# Side-chain replacements in a minibinder for MraZ

The target is the division/cell wall cluster transcriptional repressor MraZ, from Erythrobacteraceae.

Target sequence: MAQKATVYSGQGFSLRGEKDRFVLPAKLRNPLAEASGERTLCVSKHDRWPCLTGFGKDRVDTFEDLLDELEDKAIARGDMAFDRELKSAALYTFTPTNFDASGRFNLSSTLFELGDIGDALYFHGIGQIITIWNPEVLLAQGPEFAQMQAYCRQEMAAANAKGKGK

Starting binder: SIEEENKIFAAKYDELYDNYKNMPTEKALKIVQKIIKEFREVIKNLGADKDSEEILSAAEDLEKRLIRELQ

A model of the two together, with the target as the first chain:
Amino acid sequence: MAQKATVYSGQGFSLRGEKDRFVLPAKLRNPLAEASGERTLCVSKHDRWPCLTGFGKDRVDTFEDLLDELEDKAIARGDMAFDRELKSAALYTFTPTNFDASGRFNLSSTLFELGDIGDALYFHGIGQIITIWNPEVLLAQGPEFAQMQAYCRQEMAAANAKGKGK
Amino acid sequence: SIEEENKIFAAKYDELYDNYKNMPTEKALKIVQKIIKEFREVIKNLGADKDSEEILSAAEDLEKRLIRELQ
Repeated sequence: MAQKATVYSGQGFSLRGEKDRFVLPAKLRNPLAEASGERTLCVSKHDRWPCLTGFGKDRVDTFEDLLDELEDKAIARGDMAFDRELKSAALYTFTPTNFDASGRFNLSSTLFELGDIGDALYFHGIGQIITIWNPEVLLAQGPEFAQMQAYCRQEMAAANAKGKGK
Repeated sequence: SIEEENKIFAAKYDELYDNYKNMPTEKALKIVQKIIKEFREVIKNLGADKDSEEILSAAEDLEKRLIRELQ
């Protein structure tokens, strides 16, 4: 059976709730759980952006093909400094995080630190992964993120107008 | 079955959760209270499983938030 990449599109916002839980939006958790067969959000640090990433366990099955591709491209451009094992360590450094029937989950203290997480998360599907942001960090990024920032501002304004508690 | 009812009430909760920030707090509170009341009756009649407890607990958490927003 041909392997199909899970595609995440859609956005969501979660205030830090009871028992310090955040909610993975249904638009994102439903395709994730369907593709992976379980309610597990794999959370890692984005390679370049100051945010976390989320994906299902089905994506882990693609990591070796991704590494082969990166290595082949490095060879083709003469990059003798490419370190496959270092890249592999980055890809395989993720925390499987369970979420419940309503999408609630906790982040580890390590992930709180890596993502500079505070009282809210902004979720933005960008294809094969979900980006997971401290909304204040996203708003501080440059103009290349302008559209994501606009969506995030809309969610923050709505949430701040209504939610004072957690 | 309780599994079918869980799907129905999870969808109702999810729709509310995605939209409550864009509606008056009193309206959102009435909706979540109706979800809770109806789901409790379903659970009373059919029995709960782990998923129904989690769905109900999430709706109760949202109710708490909305009540606090009205104060």

Nothing here is measured: every structure and every outcome is a computed prediction.

## 1. Positions 14 and 64

Binder D14 lies against target A26 and forms a salt bridge with R29, while binder K64 grazes target E18. What follows from D to N at position 14 and K to R at position 64?

Predicted affinity falls sharply, so the starting binder remains the reference, the best design so far, on which each round builds. The variant cannot be placed reliably. Losing the charge facing R29 is a plausible cause, though the replacements are not separated.

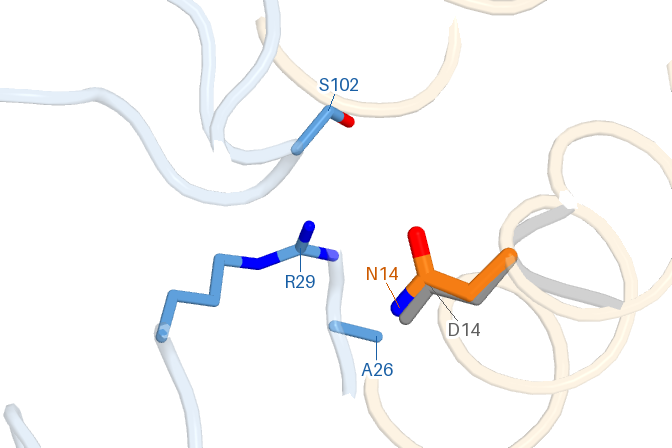
D to N at position 14 on the reference pose, with the old side chain gray, the new one orange, and target A26, R29 and S102 blue. Only one of the repeated predictions is pictured each time, with dashes for its possible hydrogen bonds; some don't hold up in repeat predictions, and the text doesn't count them.

## 2. Position 17

Binder Y17 rests on target V23. What does K in its place, Y to K at position 17, do?

The variant is a far poorer predicted binder, with no dependable pose. Lysine probably offers the nonpolar valine a worse surface than an aromatic ring does.

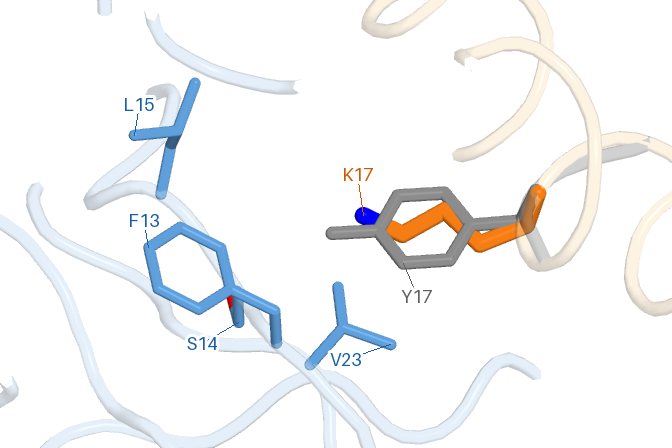
Y to K at position 17 on the reference pose, near target S14 and V23.

## 3. Positions 21 and 68

Binder K21, in a loop, touches target A158 and A159, and binder R68 pairs with target E18. How do K to F at position 21 and R to K at position 68 fare?

Predicted binding is essentially unchanged, and the reference stays. F21 adds contacts with target F13 and L15, while K68 has no steady partner. A gain and a loss may cancel.

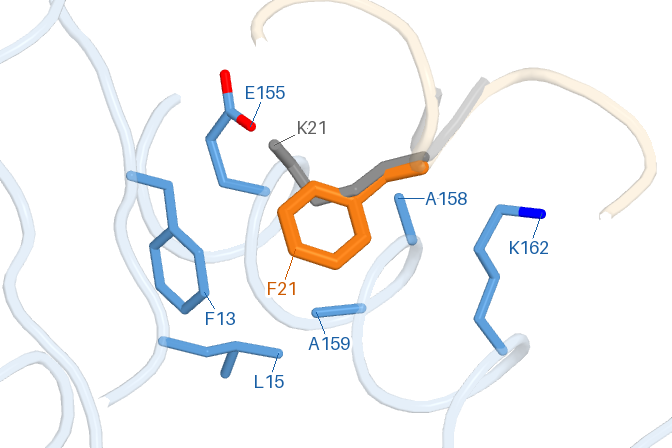
K to F at position 21, among target F13, L15, A158 and A159.

## 4. Positions 14 and 58

Binder D14 pairs with target R29, and binder A58 sits against target R104. What about D to Y at position 14 with A to Y at position 58?

The pair is expected to hurt badly and leaves the binder's placement uncertain. A lost salt bridge, crowding at R104, or both could be responsible.

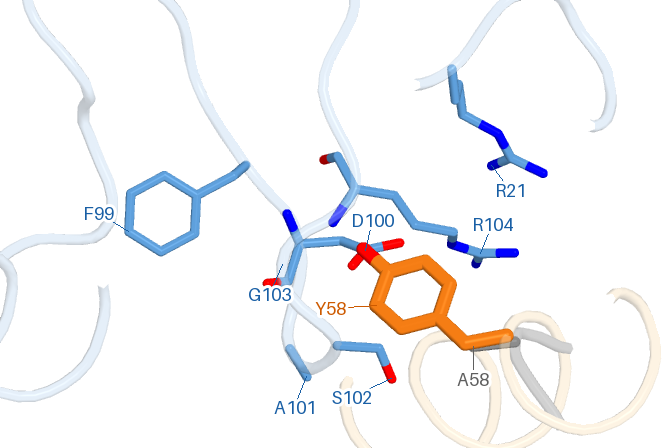
A to Y at position 58 on the reference pose, near target R21 and R104.

## 5. Positions 13 and 18

In the binder's first helix, Y13 leans on target S102, and D18 has no steady partner. What comes of Y to N at position 13 and D to E at position 18?

Predicted binding is improved, and both replacements enter the reference. N13 only brushes S102, binder E18 finds no lasting contact, and binder E69 loses its packing against target K162. These contacts do not explain the gain.

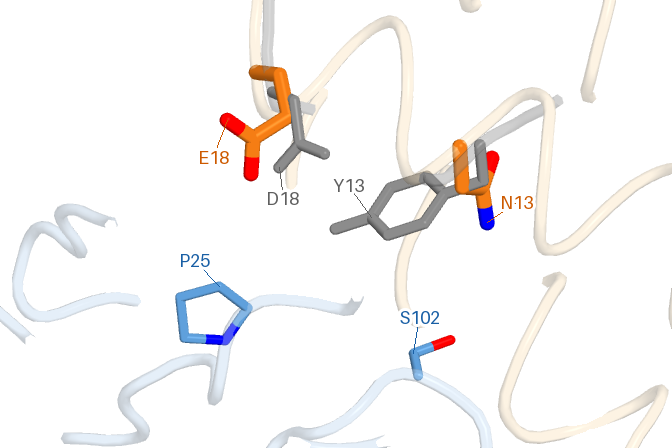
Y to N at position 13 and D to E at position 18, with target P25 and S102.

## 6. Position 21

Binder K21 now forms a salt bridge with target E155, besides touching A158 and A159. How does K to Y at position 21 compare?

Predicted affinity falls. Y21 keeps both alanine contacts and reaches target F13, but apparently this ring with its polar hydroxyl does not repay the lost salt bridge.

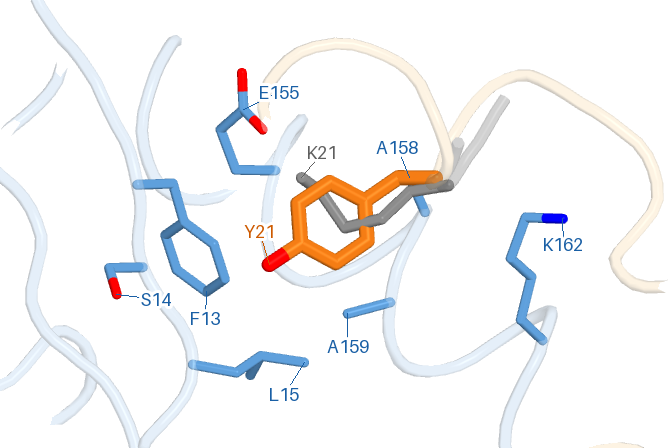
K to Y at position 21, with target F13, E155, A158 and A159.

## 7. Position 21

With the same lysine facing target E155, A158 and A159, what does K to Q at position 21 bring?

This is a poorer predicted binder. Q21 touches both alanines and hydrogen-bonds to the A159 backbone, which seems too little in exchange for the charge pair.

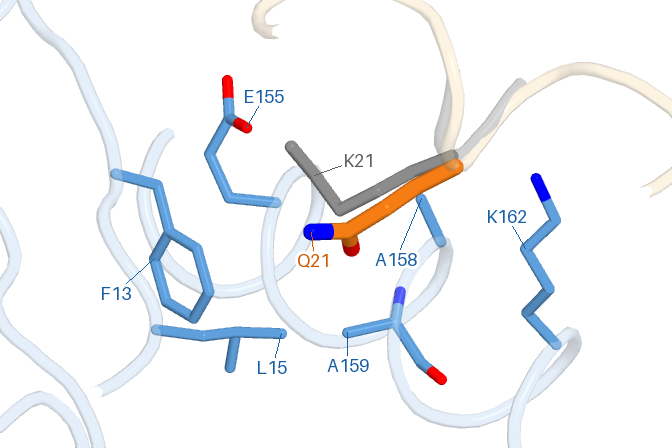
K to Q at position 21, beside target E155, A158 and A159.

## 8. Positions 25 and 69

Target K162 hydrogen-bonds to binder T25 and lightly touches binder E69. What happens with T to Q at position 25 and E to Q at position 69?

By the model, the variant is much less likely to bind, and no trustworthy pose emerges. Altering a hydrogen-bond partner and removing a negative charge may together loosen the hold on K162.

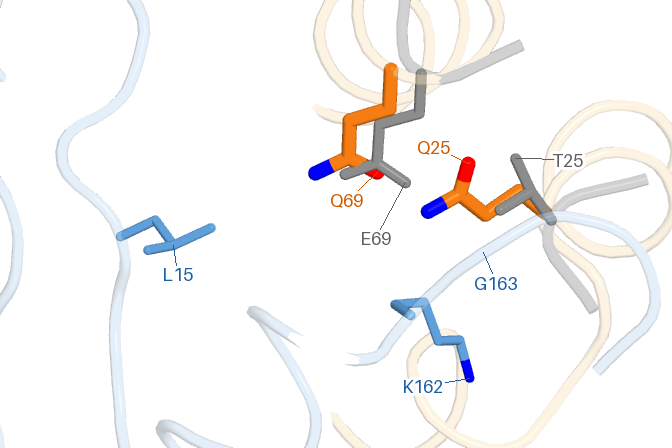
T to Q at position 25 and E to Q at position 69, around target K162 and G163.

## 9. Positions 24 and 57

Binder P24 grazes target K162, and binder S57 hydrogen-bonds to target R104. Where do P to D at position 24 and S to E at position 57 lead?

Predicted affinity holds about level, and neither is kept. D24 still only grazes K162, E57 forms salt bridges with target K19, R21 and R104, and binder K21 reaches target F13. The cost of stripping water from the charges may offset the new pairings.

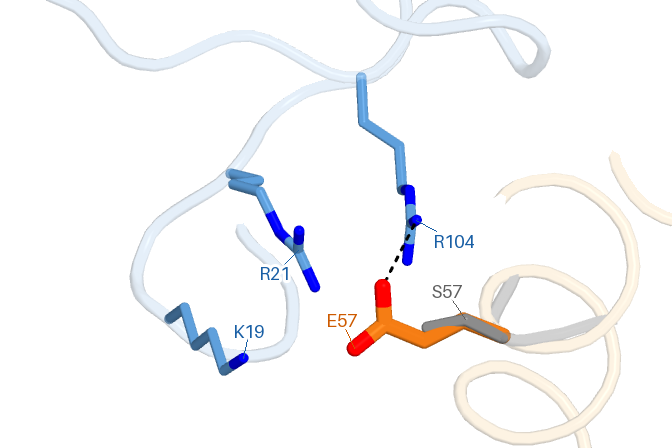
S to E at position 57, with target K19, R21 and R104.

## 10. Positions 20 and 68

Binder Y20 skims target L15 and K162, while binder R68 pairs with target E18. What should we expect from Y to I at position 20 and R to E at position 68?

Predicted binding is greatly reduced, and the new contacts cannot be read reliably. E68 may repel target E18, though losing the tyrosine could also matter.

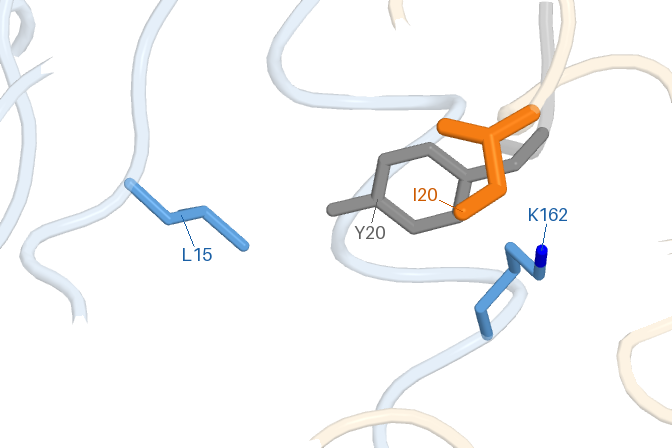
Y to I at position 20, near target L15 and K162.

## 11. Positions 21 and 58

Binder K21 pairs with target E155, and binder A58 meets target R104. How do K to N at position 21 and A to E at position 58 turn out?

Predicted affinity falls steeply, with no settled pose. Asparagine cannot keep the salt bridge, and glutamate may be too large for position 58 despite the attractive arginine nearby.

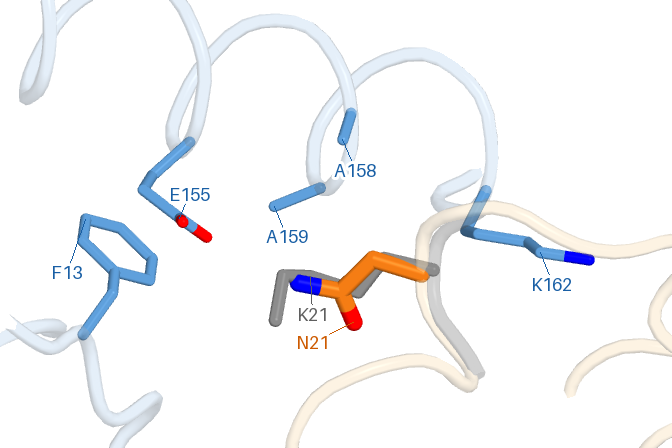
K to N at position 21 on the reference pose, with target E155, A158 and A159.

## 12. Positions 24 and 54

Binder P24 scarcely reaches target K162. Binder E54 pairs with target R39, lies against D100 despite their like charges, and makes backbone-mediated hydrogen bonds with A101 and R104. What of P to W at position 24 and E to Y at position 54?

Together they are expected to hurt severely, and the model finds no convincing arrangement. Disrupting the E54 network is the likelier cause, but the tryptophan may contribute.

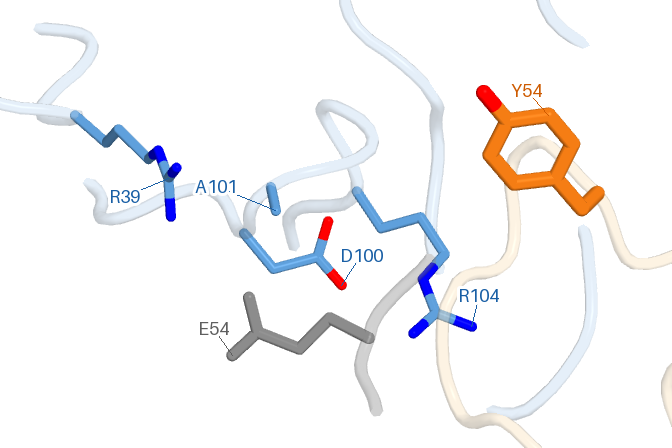
E to Y at position 54 on the reference pose, among target R39, D100, A101 and R104.

## 13. Position 57

Binder S57 hydrogen-bonds to target R104. What is the effect of S to W at position 57?

The result is a much poorer predicted binder whose pose is uncertain. Since glutamate is tolerated here in round 9, this basic patch probably accepts polar side chains but not a bulky ring.

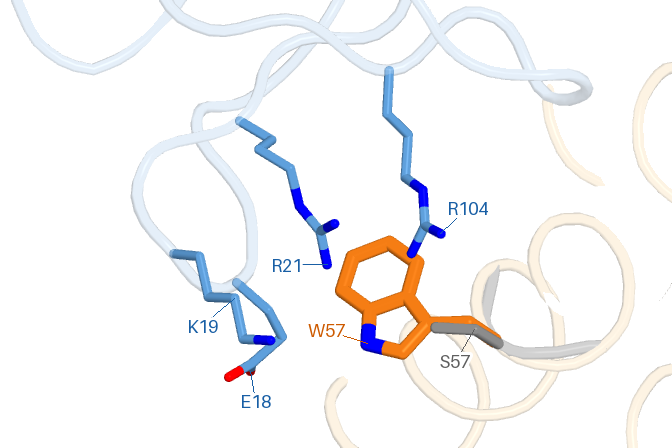
S to W at position 57 on the reference pose, near target K19, R21 and R104.

## 14. Positions 58 and 61

Binder A58 touches target R104, and binder D61 bridges target R21 and R104. How does the design respond to A to H at position 58 and D to E at position 61?

Predicted binding is strongly reduced, leaving no clear placement. Both side chains grow, and every round that enlarges A58 fares badly. That suggests tight space, although position 58 never changes alone.

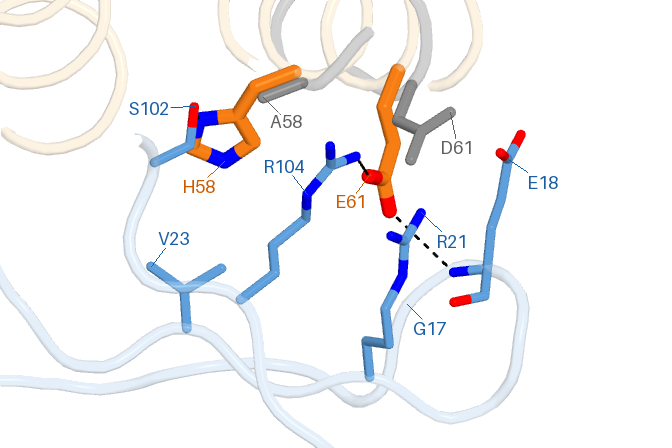
A to H at position 58 and D to E at position 61, with target E18, R21 and R104.

## 15. Positions 21 and 64

Binder K21 contacts target E155, A158 and A159, and binder K64 brushes target E18. What results from K to L at position 21 and K to M at position 64?

Predicted affinity rises, and this becomes the reference. L21 nestles against target F13 and A159, while M64 has no steady contact. Wholly nonpolar leucine may repay the lost salt bridge where tyrosine and glutamine do not, but methionine could share the credit.

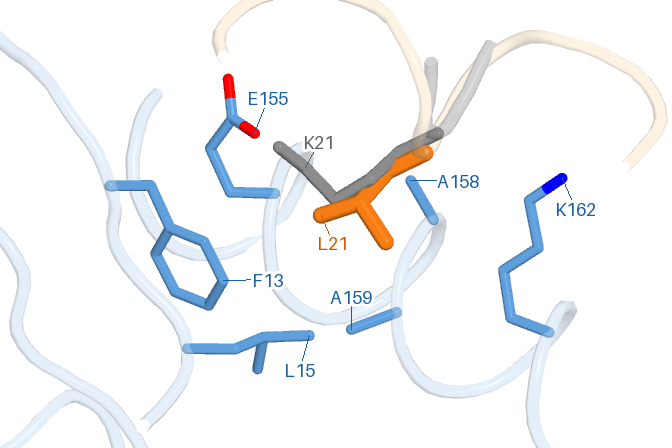
K to L at position 21, with target F13, E155 and A159.

## 16. Position 13

Binder N13 makes only glancing contact with target S102. What does N to W at position 13 change?

The variant is a better predicted binder and takes over as the reference. W13 lies against S102 and hydrogen-bonds to its backbone. The indole probably helps by combining a broad surface with a bond that the original tyrosine does not make.

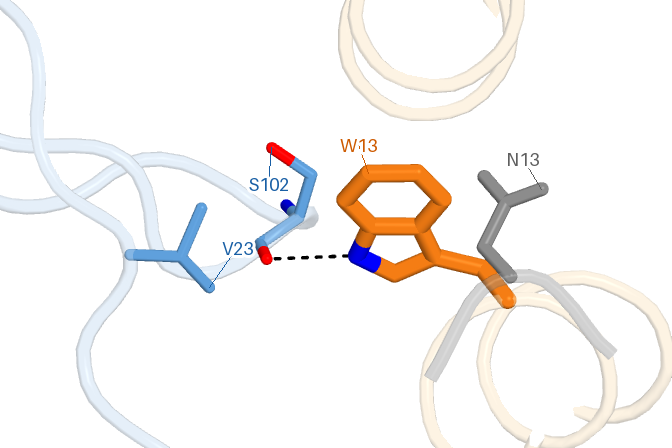
N to W at position 13, beside target V23 and S102.

## 17. Positions 20 and 25

Binder Y20 lightly touches target L15 and K162, and binder T25 hydrogen-bonds to that lysine. How do Y to A at position 20 and T to S at position 25 compare?

Predicted binding is reduced, so neither is kept. The A20 backbone bonds to K162, but S25 only grazes it, and binder L21 and E69 stop packing against it. Binder R65 also loses a hydrogen bond to the target R16 backbone. The larger side chains may help hold this region in shape.

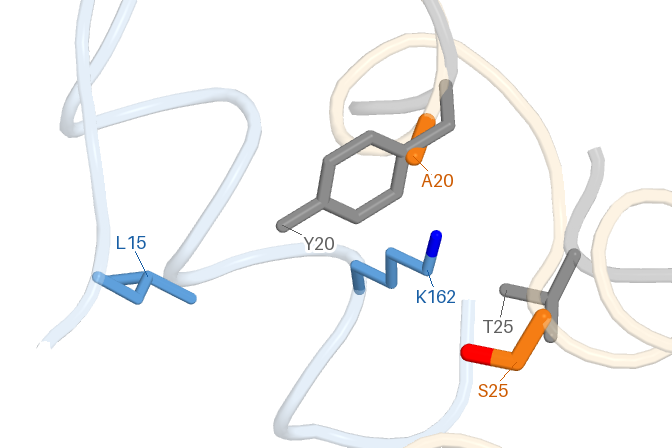
Y to A at position 20 and T to S at position 25, with target L15 and K162.

## What the target wants

The best design comes from round 16. It carries W13, E18, L21 and M64, has a confidently modelled interface, and is a far better predicted binder than the start.

Final binder: SIEEENKIFAAKWDELYENYLNMPTEKALKIVQKIIKEFREVIKNLGADKDSEEILSAAEDLEMRLIRELQ

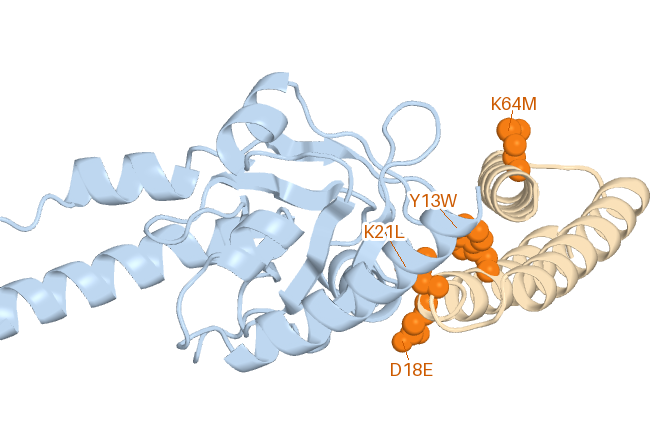
The final complex, with the target pale blue, the binder pale orange and side chains that differ from the start as orange spheres.

On the binder's first helix, the predictions favor tryptophan at 13 against target S102, aspartate at 14 facing R29, and tyrosine at 17 on V23. Binder E18 also pairs with target K27 in the final model. Around the loop, they favor leucine at 21 against target F13 and A159, with binder Y20 and T25 retained near target K162.

On the third helix, they favor keeping the charge pairs: binder D51 and E54 with target R39, binder D61 with target R21 and R104, and binder R68 with target E18. Binder A58 appears best left small, and position 57 polar.

The predictions argue most directly against lysine at 17, tyrosine or glutamine at 21, and tryptophan at 57. Paired replacements also suggest avoiding bulk at 58 and any loss or reversal of charge at 14, 54 or 68.